Mutating a nanobody against coiled-coil domain-containing protein 25

Target, coiled-coil domain-containing protein 25: MVFYFTSNVVPSVYTIYMGKDKYENEDLIKYGWPEDIWFHVDKLSSAHVYLRLHKGQTVDDVPKEVLIDCAHLVKANSIQGCKMNNVNVVYTPWTNLKKTADMDVGQIGFHRQKDVFPFQR

Starting nanobody, numbered sequentially rather than by an antibody scheme: EVQLVESGGGVVQPGRSLRLSCAASGFTFSDTIMHWVRQAPGKGLEWIGNILGETIISYNPSLKSLVTISRDDSTNTLYLQMNSLRAEDTAIYYCAKLGPGAIGSSGMDALDYWGKGTLVTVSS

The predicted pose of the binder on its target:
Amino acid sequence: MVFYFTSNVVPSVYTIYMGKDKYENEDLIKYGWPEDIWFHVDKLSSAHVYLRLHKGQTVDDVPKEVLIDCAHLVKANSIQGCKMNNVNVVYTPWTNLKKTADMDVGQIGFHRQKDVFPFQR
Amino acid sequence: EVQLVESGGGVVQPGRSLRLSCAASGFTFSDTIMHWVRQAPGKGLEWIGNILGETIISYNPSLKSLVTISRDDSTNTLYLQMNSLRAEDTAIYYCAKLGPGAIGSSGMDALDYWGKGTLVTVSS
């Protein structure tokens, strides 16, 4: 079952969703939406968290406060990351995620590394 | 030692409001997803909603208009505000926490600690 959250930090409320396990995360990679932004703790295991953009927005349009909420959520769902004072979080449009048939469950790549953005939480 | 203690239950007339509290200790409350769940007499568990921080909140769609979840990280307290209470809202109300890194768990099975619950009875 996919977990759904609402970020209420700005009046134009955002929907966030997260897979419950590594197999559900695989389905979310396969069936995501072009306006979804993927969040993950850099270099550590964590949940895959997706922010659904409002119509017409790009990743550059996301309010910083909403990015903070998404980073908090992915940190809270990382065994090692949730114990750290600060973690590096990366985010990228769903369309930039690359999953090929030869990758194992839990492996993911990117079409363009330059479109993967850092955020420190 | 993790502790979750609910309070604020009792007998309340239909149409009234009630606020439940859940005092938490023994873990990093601010980085923990907290949940409210209820169980009506003779029924299964019904998820009410969850919250992380003060702004990341979701609700059971069937209850969204009736409840508000909030928390105060400075006092490690989780709240459930219930409005326009009806007889069908009679239940034991539990707070529960999601364990860190709950990847690989699903539904309410991922909730690793539960309070003892507080009984709310909606009766005239």
């Amino acid at each position: 079952m996919v977990f759904y959250f609402t970020s209420n930090v700005v009046p134009s409320v955002y929907t966030i969703y997260m897979g419950k396990d590594k197999y559900e995360n695989e389905d979310l990679i396969k069936y995501g939406w072009p306006e979804d932004i993927w969040f993950h703790v850099d270099k550590l295991s964590s949940a895959h968290v997706y922010l659904r953009l409002h119509k017409g927005q790009t990743v550059d349009d996301v309010p910083k406060e909403v990015l903070i909420d998404c980073a908090h959520l992915v940190k809270a769902n990382s065994i090692q990351g949730c114990k750290m004072n600060n973690v590096n979080v990366v985010y990228t449009p769903w369309t930039n995620l690359k999953k090929t048939a030869d990758m194992d469950v839990g492996q993911i790549g990117f079409h363009r590394q330059k479109d993967v953005f850092p955020f420190q939480r | 030692e993790v502790q979750l203690v609910e309070s604020g239950g009792g007998v309340v007339q239909p149409g009234r409001s009630l606020r439940l509290s859940c005092a938490a200790s023994g873990f990093t409350f601010s980085d923990t997803i907290m949940h409210w769940v209820r169980q009506a007499p003779g029924k299964g568990l019904e998820w009410i909603g969850n919250i992380l921080g003060e702004t990341i909140i979701s609700y059971n769609p069937s209850l969204k208009s009736l409840v508000t979840i909030s928390r105060d990280d400075s006092t490690n307290t989780l709240y459930l505000q219930m409005n326009s209470l009806r007889a069908e809202d009679t239940a034991i109300y539990y707070c529960a926490k999601l364990g860190p890194g709950a990847i690989g768990s699903s539904g309410m099975d991922a909730l690793d600690y539960w309070g003892k619950g507080t009984l709310v009875t909606v009766s005239s």

Computation, not measurement, supplied every structure and every verdict on whether a mutation strengthened, weakened or maintained binding.

1. The first trial put threonine in place of Ile57, in the nanobody's CDR2. The starting design could not be placed reliably on the target, so the isoleucine's contacts were unknown. The mutant ranked far better and became the parent, the design on which further mutations were made. Thr57 paired backbone to backbone with target Thr6 and also hydrogen-bonded to it through its side chain. Both residues are beta-branched and suit an extended strand, but threonine's hydroxyl may have helped settle the pairing.

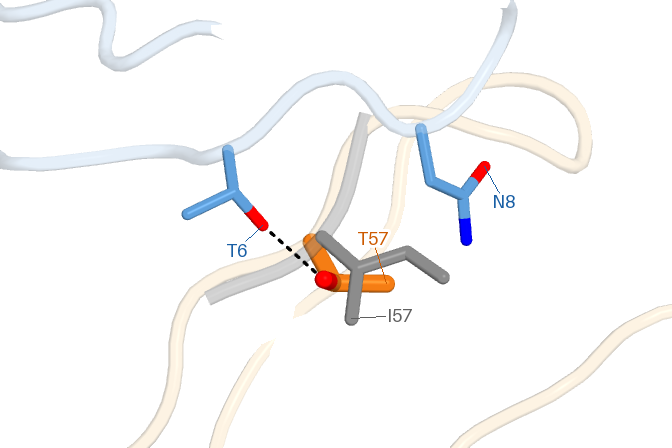
Threonine in place of Ile57 near target Thr6 and Asn8, with the old side chain gray, the new one orange and the target's residues blue. Only one of the repeated predictions is pictured each time, with dashes for its possible hydrogen bonds; a bond that most other predictions lack is treated as absent in the text.

2. Two CDR3 mutations came together: glycine in place of Ser105, which grazed target Phe3, and serine in place of Ala110, which had no lasting contact. The pair outperformed the parent in silico and was carried forward. Gly105 brushed target Phe3, Phe5 and Met18, Ser110 stayed off the target, and the backbone of binder Gly104 gained a hydrogen bond to target Asn77. A more flexible loop may have allowed that bond, but neither mutation could be credited alone.

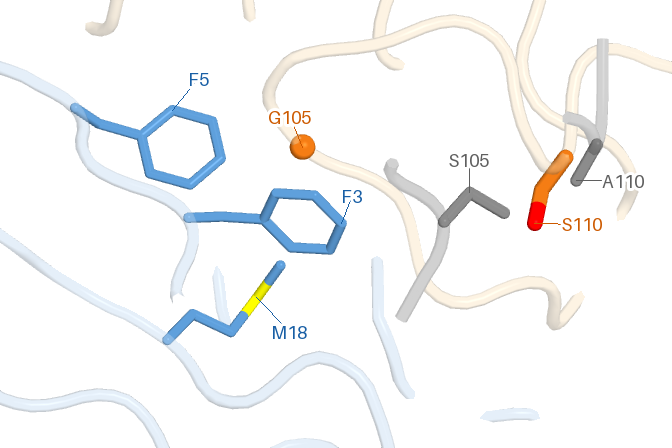
Glycine in place of Ser105 and serine in place of Ala110, with target Phe3, Phe5 and Met18 and the old binder overlaid on the new pose.

3. Lysine was tried in place of Thr55 in CDR2. The threonine made a backbone-to-backbone hydrogen bond with target Asn8, lay against Asn8 and Val9, and hydrogen-bonded to Asp69 on a target helix. By the score, the mutant was far inferior, and it was dropped. No dependable complex was predicted. Lysine's charge might seem to suit an aspartate, but its long side chain probably could not reproduce threonine's close polar contact.

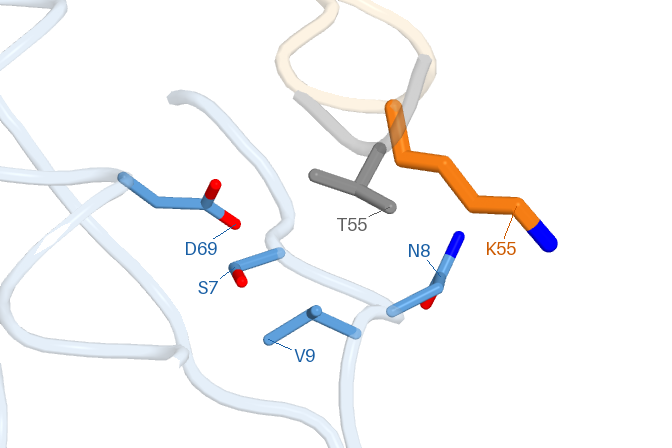
Lysine in place of Thr55, with target Ser7, Asn8, Val9 and Asp69.

4. Glycine went in place of Ser106, a CDR3 residue resting against target Phe3. The design ranked about level with the parent, which was retained. Gly106 only skimmed Phe3, suggesting that the serine's packing there contributed little.

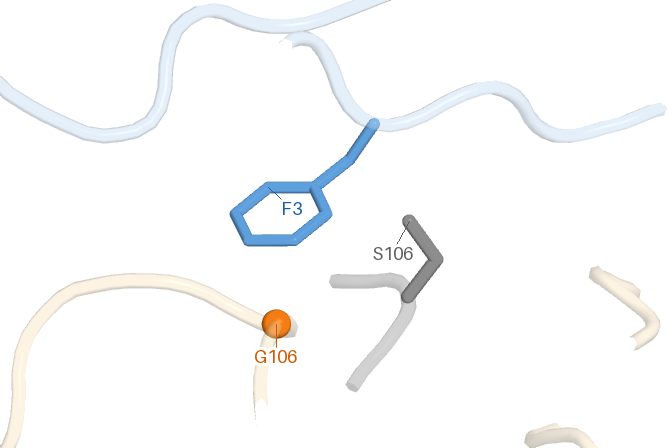
Glycine in place of Ser106 beside target Phe3, with the old binder overlaid on the new pose.

5. This trial put isoleucine in place of Leu52, a CDR2 residue seated against His72, Leu73 and Ala76 of the target helix. It underperformed the parent in silico by a wide margin, so leucine stayed. Ile52 met target Phe5 and Leu73 but no longer packed against His72 or Ala76. The isomers are similarly hydrophobic, so shape was the likely cause: isoleucine branches nearer the backbone and apparently fitted the helix less well.

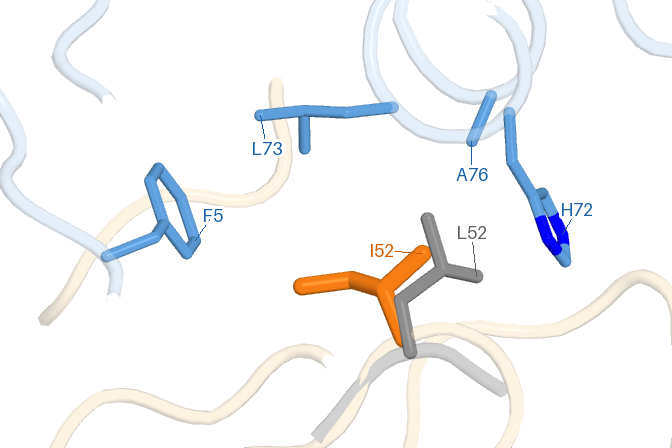
Isoleucine in place of Leu52, with target Phe5, His72, Leu73 and Ala76.

6. Next came leucine in place of Thr55, the residue linking target Asn8 and Val9 with Asp69. The mutant ranked far worse and was set aside. Its position on the target was uncertain, leaving no contacts to read. Leucine is bulkier and has no hydroxyl, so it plausibly crowded the site while leaving polar target groups without a partner.

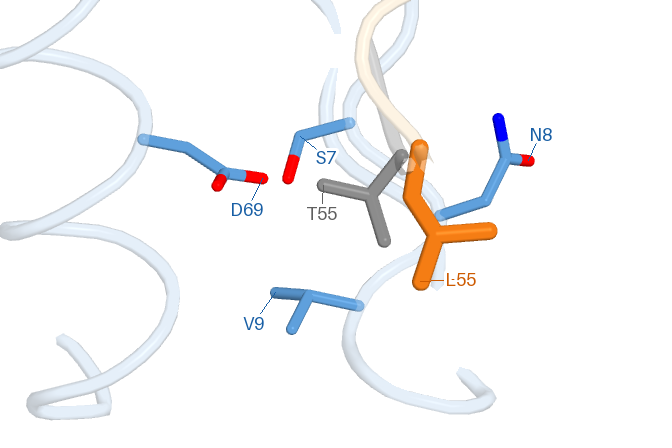
Leucine in place of Thr55, with target Ser7, Asn8, Val9 and Asp69.

7. CDR3 received leucine in place of Gly104 and phenylalanine in place of Gly105. The first glycine had bonded through its backbone to target Asn77, and the second had lightly touched target Phe3, Phe5 and Met18. The result was comparable by the score, and the glycines were kept. Leu104 leaned on target Lys20 and Asn77, and Phe105 on target Phe3. The added packing may have been offset by the loss of the hydrogen bond.

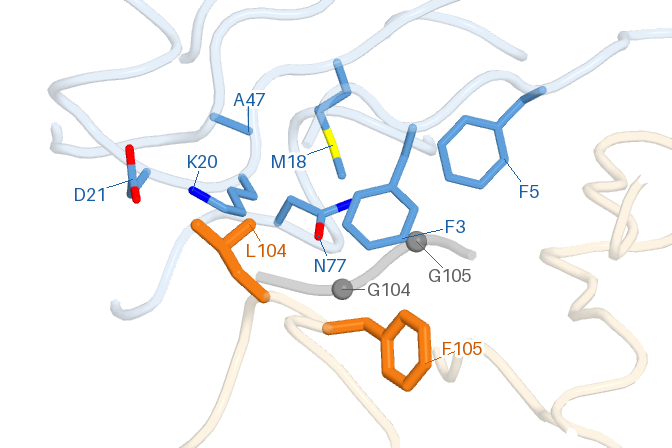
Leucine in place of Gly104 and phenylalanine in place of Gly105, among target residues including Phe3, Phe5, Met18, Lys20 and Asn77.

8. Histidine was tested in place of Thr55, whose partners were target Asn8, Val9 and Asp69. In silico it performed about as well as the parent, without replacing it. His55 preserved the backbone pairing with Asn8 and the packing against Asn8 and Val9. It lost the bond to Asp69 but made a side-chain hydrogen bond to Asn8, so one polar contact seemingly stood in for another.

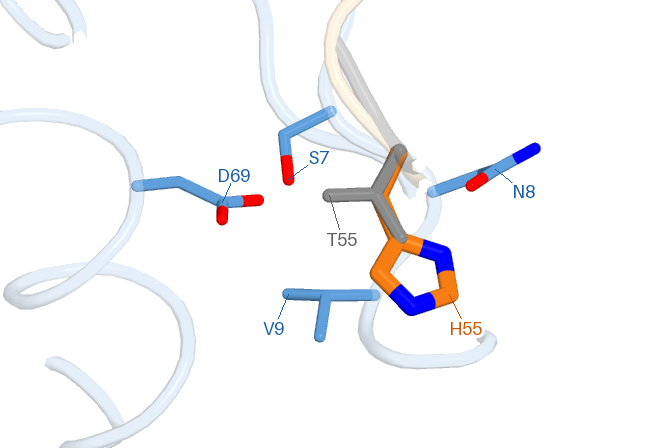
Histidine in place of Thr55, with target Ser7, Asn8, Val9 and Asp69.

9. Tyrosine went in place of Gly53, a CDR2 residue in faint contact with target His72. The parent was far superior by the score and was kept. Tyr53 did pack against His72, but binder Thr55 lost its packing against target Asn8, and binder Thr57 its side-chain bond to target Thr6. Making room for the ring probably shifted CDR2 away from more valuable contacts.

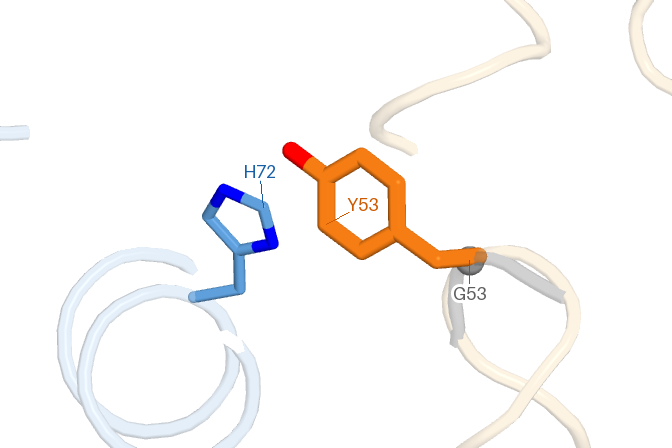
Tyrosine in place of Gly53 beside target His72.

10. Isoleucine in place of Thr55 was combined with serine in place of Gly101 in CDR3. The threonine had engaged target Asn8, Val9 and Asp69, while the glycine just reached target Ile79 and Cys82. This design ranked far worse and was discarded. It had no well-defined placement on the target. Isoleucine keeps threonine's branching without its hydroxyl, making lost hydrogen bonding a reasonable suspect, though the serine may have contributed.

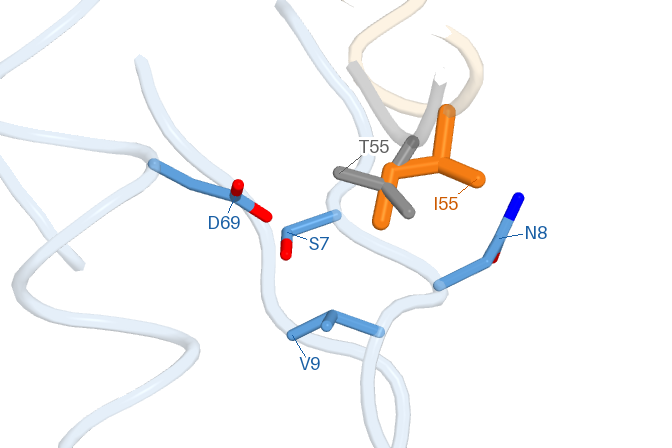
Isoleucine in place of Thr55, with target Ser7, Asn8, Val9 and Asp69.

11. Proline was put in place of Gly101, which had glancing contacts with target Ile79 and Cys82. The mutant underperformed in silico and was not adopted. Pro101 grazed target Asn77 and Ile79. Binder Asp31 gained a salt bridge with target Lys75, but binder Gly104 lost its backbone bond to Asn77. Proline's rigid ring likely reshaped CDR3 at a cost the salt bridge did not repay.

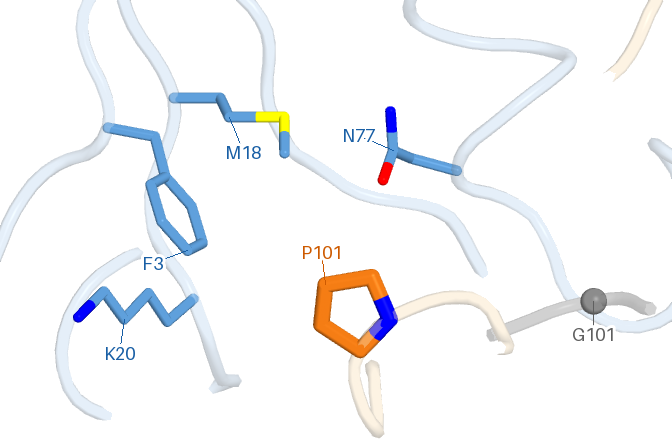
Proline in place of Gly101, with target Phe3, Met18, Lys20 and Asn77 and the old binder overlaid on the new pose.

12. Arginine was tried in place of Gly99, a CDR3 residue with no persistent target contact. The design ranked better and became the new parent. Arg99 had no stable partner on the target either, but binder Ile103 now packed against target Phe3. The mutation may have acted indirectly on the loop's shape, though the contacts did not reveal how.

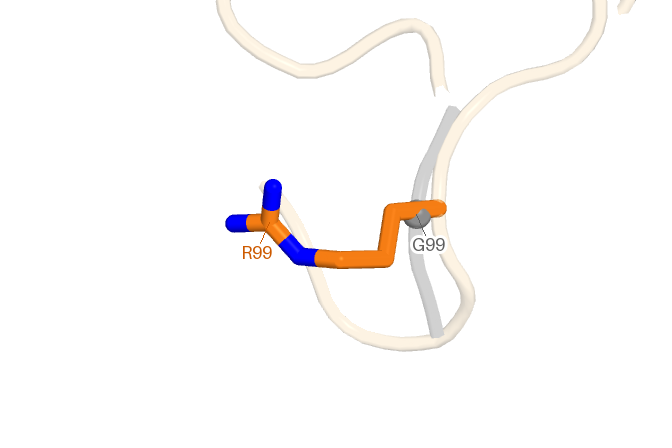
Arginine in place of Gly99, with no target residue near enough to be drawn.

13. Glutamine went in place of Thr55, which contacted target Asn8, Val9 and Asp69. It proved far inferior by the score, and threonine remained. Gln55 still lay against Asn8 and Val9 and had backbone hydrogen bonds with Asn8, but the bond to Asp69 was gone, as was binder Thr57's side-chain bond to target Thr6. Polarity alone seemed insufficient: the longer, more flexible side chain may have disturbed the neighboring strand pairing.

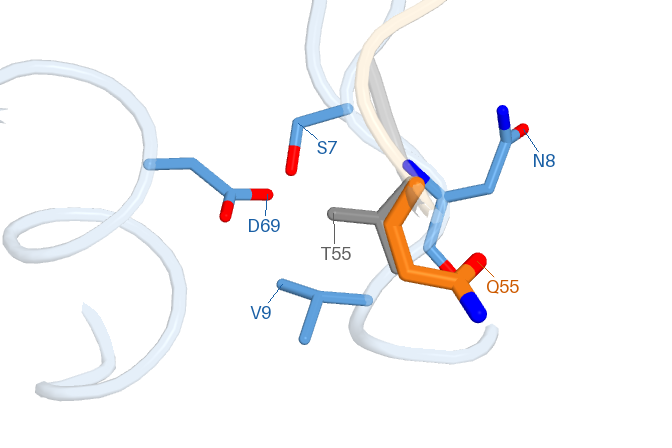
Glutamine in place of Thr55, with target Ser7, Asn8, Val9 and Asp69.

14. This trial paired tyrosine in place of Ser30, in CDR1, with threonine in place of Leu52. The serine had only brushed target His72, whereas the leucine covered His72, Leu73 and Ala76. The pair underperformed heavily in silico, and neither mutation was kept. The prediction gave no trustworthy arrangement of the two proteins. A small, polar threonine would probably cover the helix poorly, but its effect could not be separated from the tyrosine's.

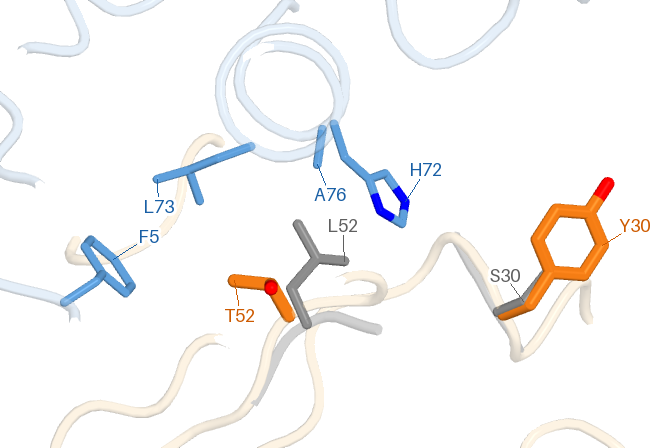
Threonine in place of Leu52 and tyrosine in place of Ser30, overlaid on the earlier design's pose with target Phe5, His72, Leu73 and Ala76.

15. CDR3 received methionine in place of Gly104, whose backbone bonded to target Asn77, and tryptophan in place of Gly105, which skimmed target Phe3, Phe5 and Met18. The design ranked worse, so both glycines stayed. Trp105 rested on Phe3, but Met104 held no lasting contact. Aromatic packing apparently did not compensate for losing the Asn77 bond, although neither mutation was tested alone.

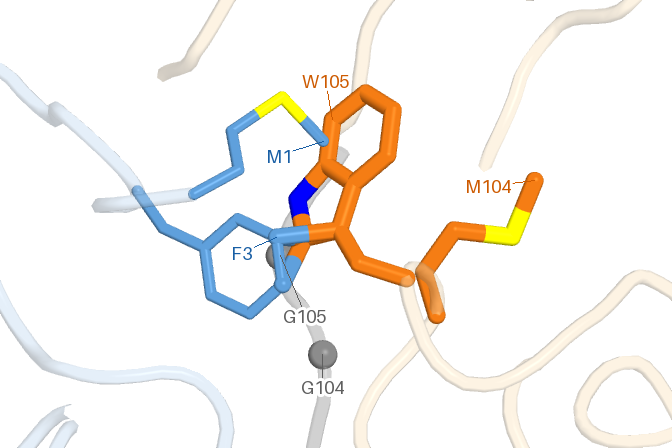
Methionine in place of Gly104 and tryptophan in place of Gly105, with target Met1 and Phe3 and the old binder overlaid on the new pose.

16. Valine was tested in place of Thr57, which bonded to target Thr6 through both backbone and side chain. The two designs were roughly equivalent by the score, and threonine was retained. Val57 kept only the backbone pairing. Valine has nearly threonine's shape but no hydroxyl, so the gain in trial 1 probably owed more to a side chain smaller than isoleucine than to the extra hydrogen bond.

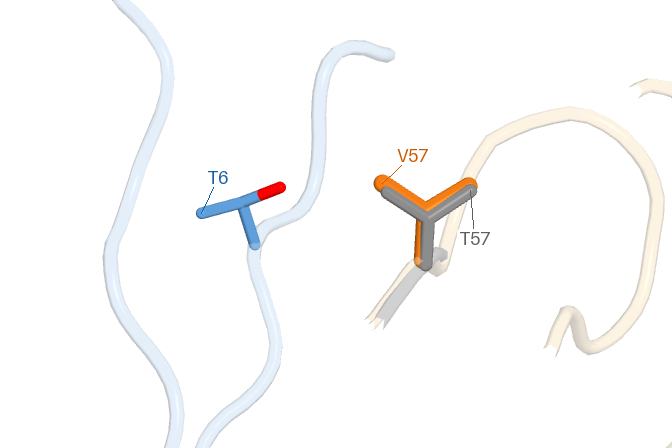
Valine in place of Thr57 beside target Thr6.

The best design overall came from trial 12 and ranked far better than the start, with a confidently predicted interface. It carried threonine in place of Ile57, arginine in place of Gly99, glycine in place of Ser105 and serine in place of Ala110.

Final nanobody: EVQLVESGGGVVQPGRSLRLSCAASGFTFSDTIMHWVRQAPGKGLEWIGNILGETITSYNPSLKSLVTISRDDSTNTLYLQMNSLRAEDTAIYYCAKLRPGAIGGSGMDSLDYWGKGTLVTVSS

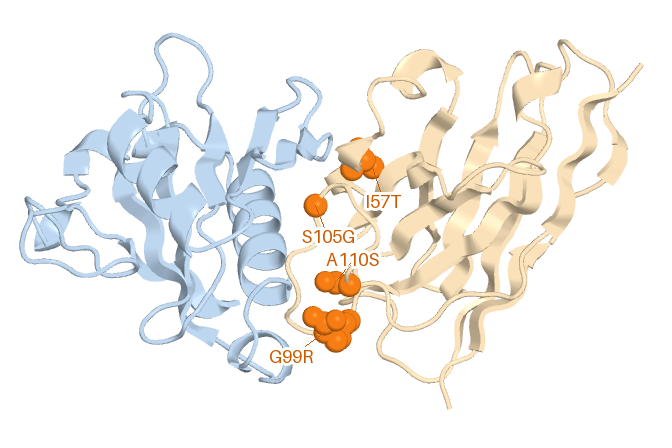
The whole final complex, with the target pale blue, the binder pale orange and the side chains that differ from the start as orange spheres.

The predictions favored a binder whose CDR2 paired its backbone with target Thr6 and Asn8 while covering the nearby helix. On the binder, that meant a small beta-branched residue at 57, threonine or valine, and leucine at 52 against target His72, Leu73 and Ala76. Position 55 did best with threonine or histidine, each offering a well-placed side-chain hydrogen bond. Binder Ile56 and Ser58 added packing against target Phe5, while binder Asp31 and Ile33 met the helix, though none of these was varied.

In CDR3, the predictions favored arginine at 99 and a loop that laid binder Ile103 against target Phe3, Met18, Lys20 and Ala47 while position 104 stayed in touch with target Asn77. Extra bulk at 104 and 105 brought no predicted gain. The choices to avoid were lysine, leucine or glutamine at 55, isoleucine at 52, tyrosine at 53 and proline at 101. Isoleucine at 55 and threonine at 52 were also suspect, though each was tried only alongside another mutation.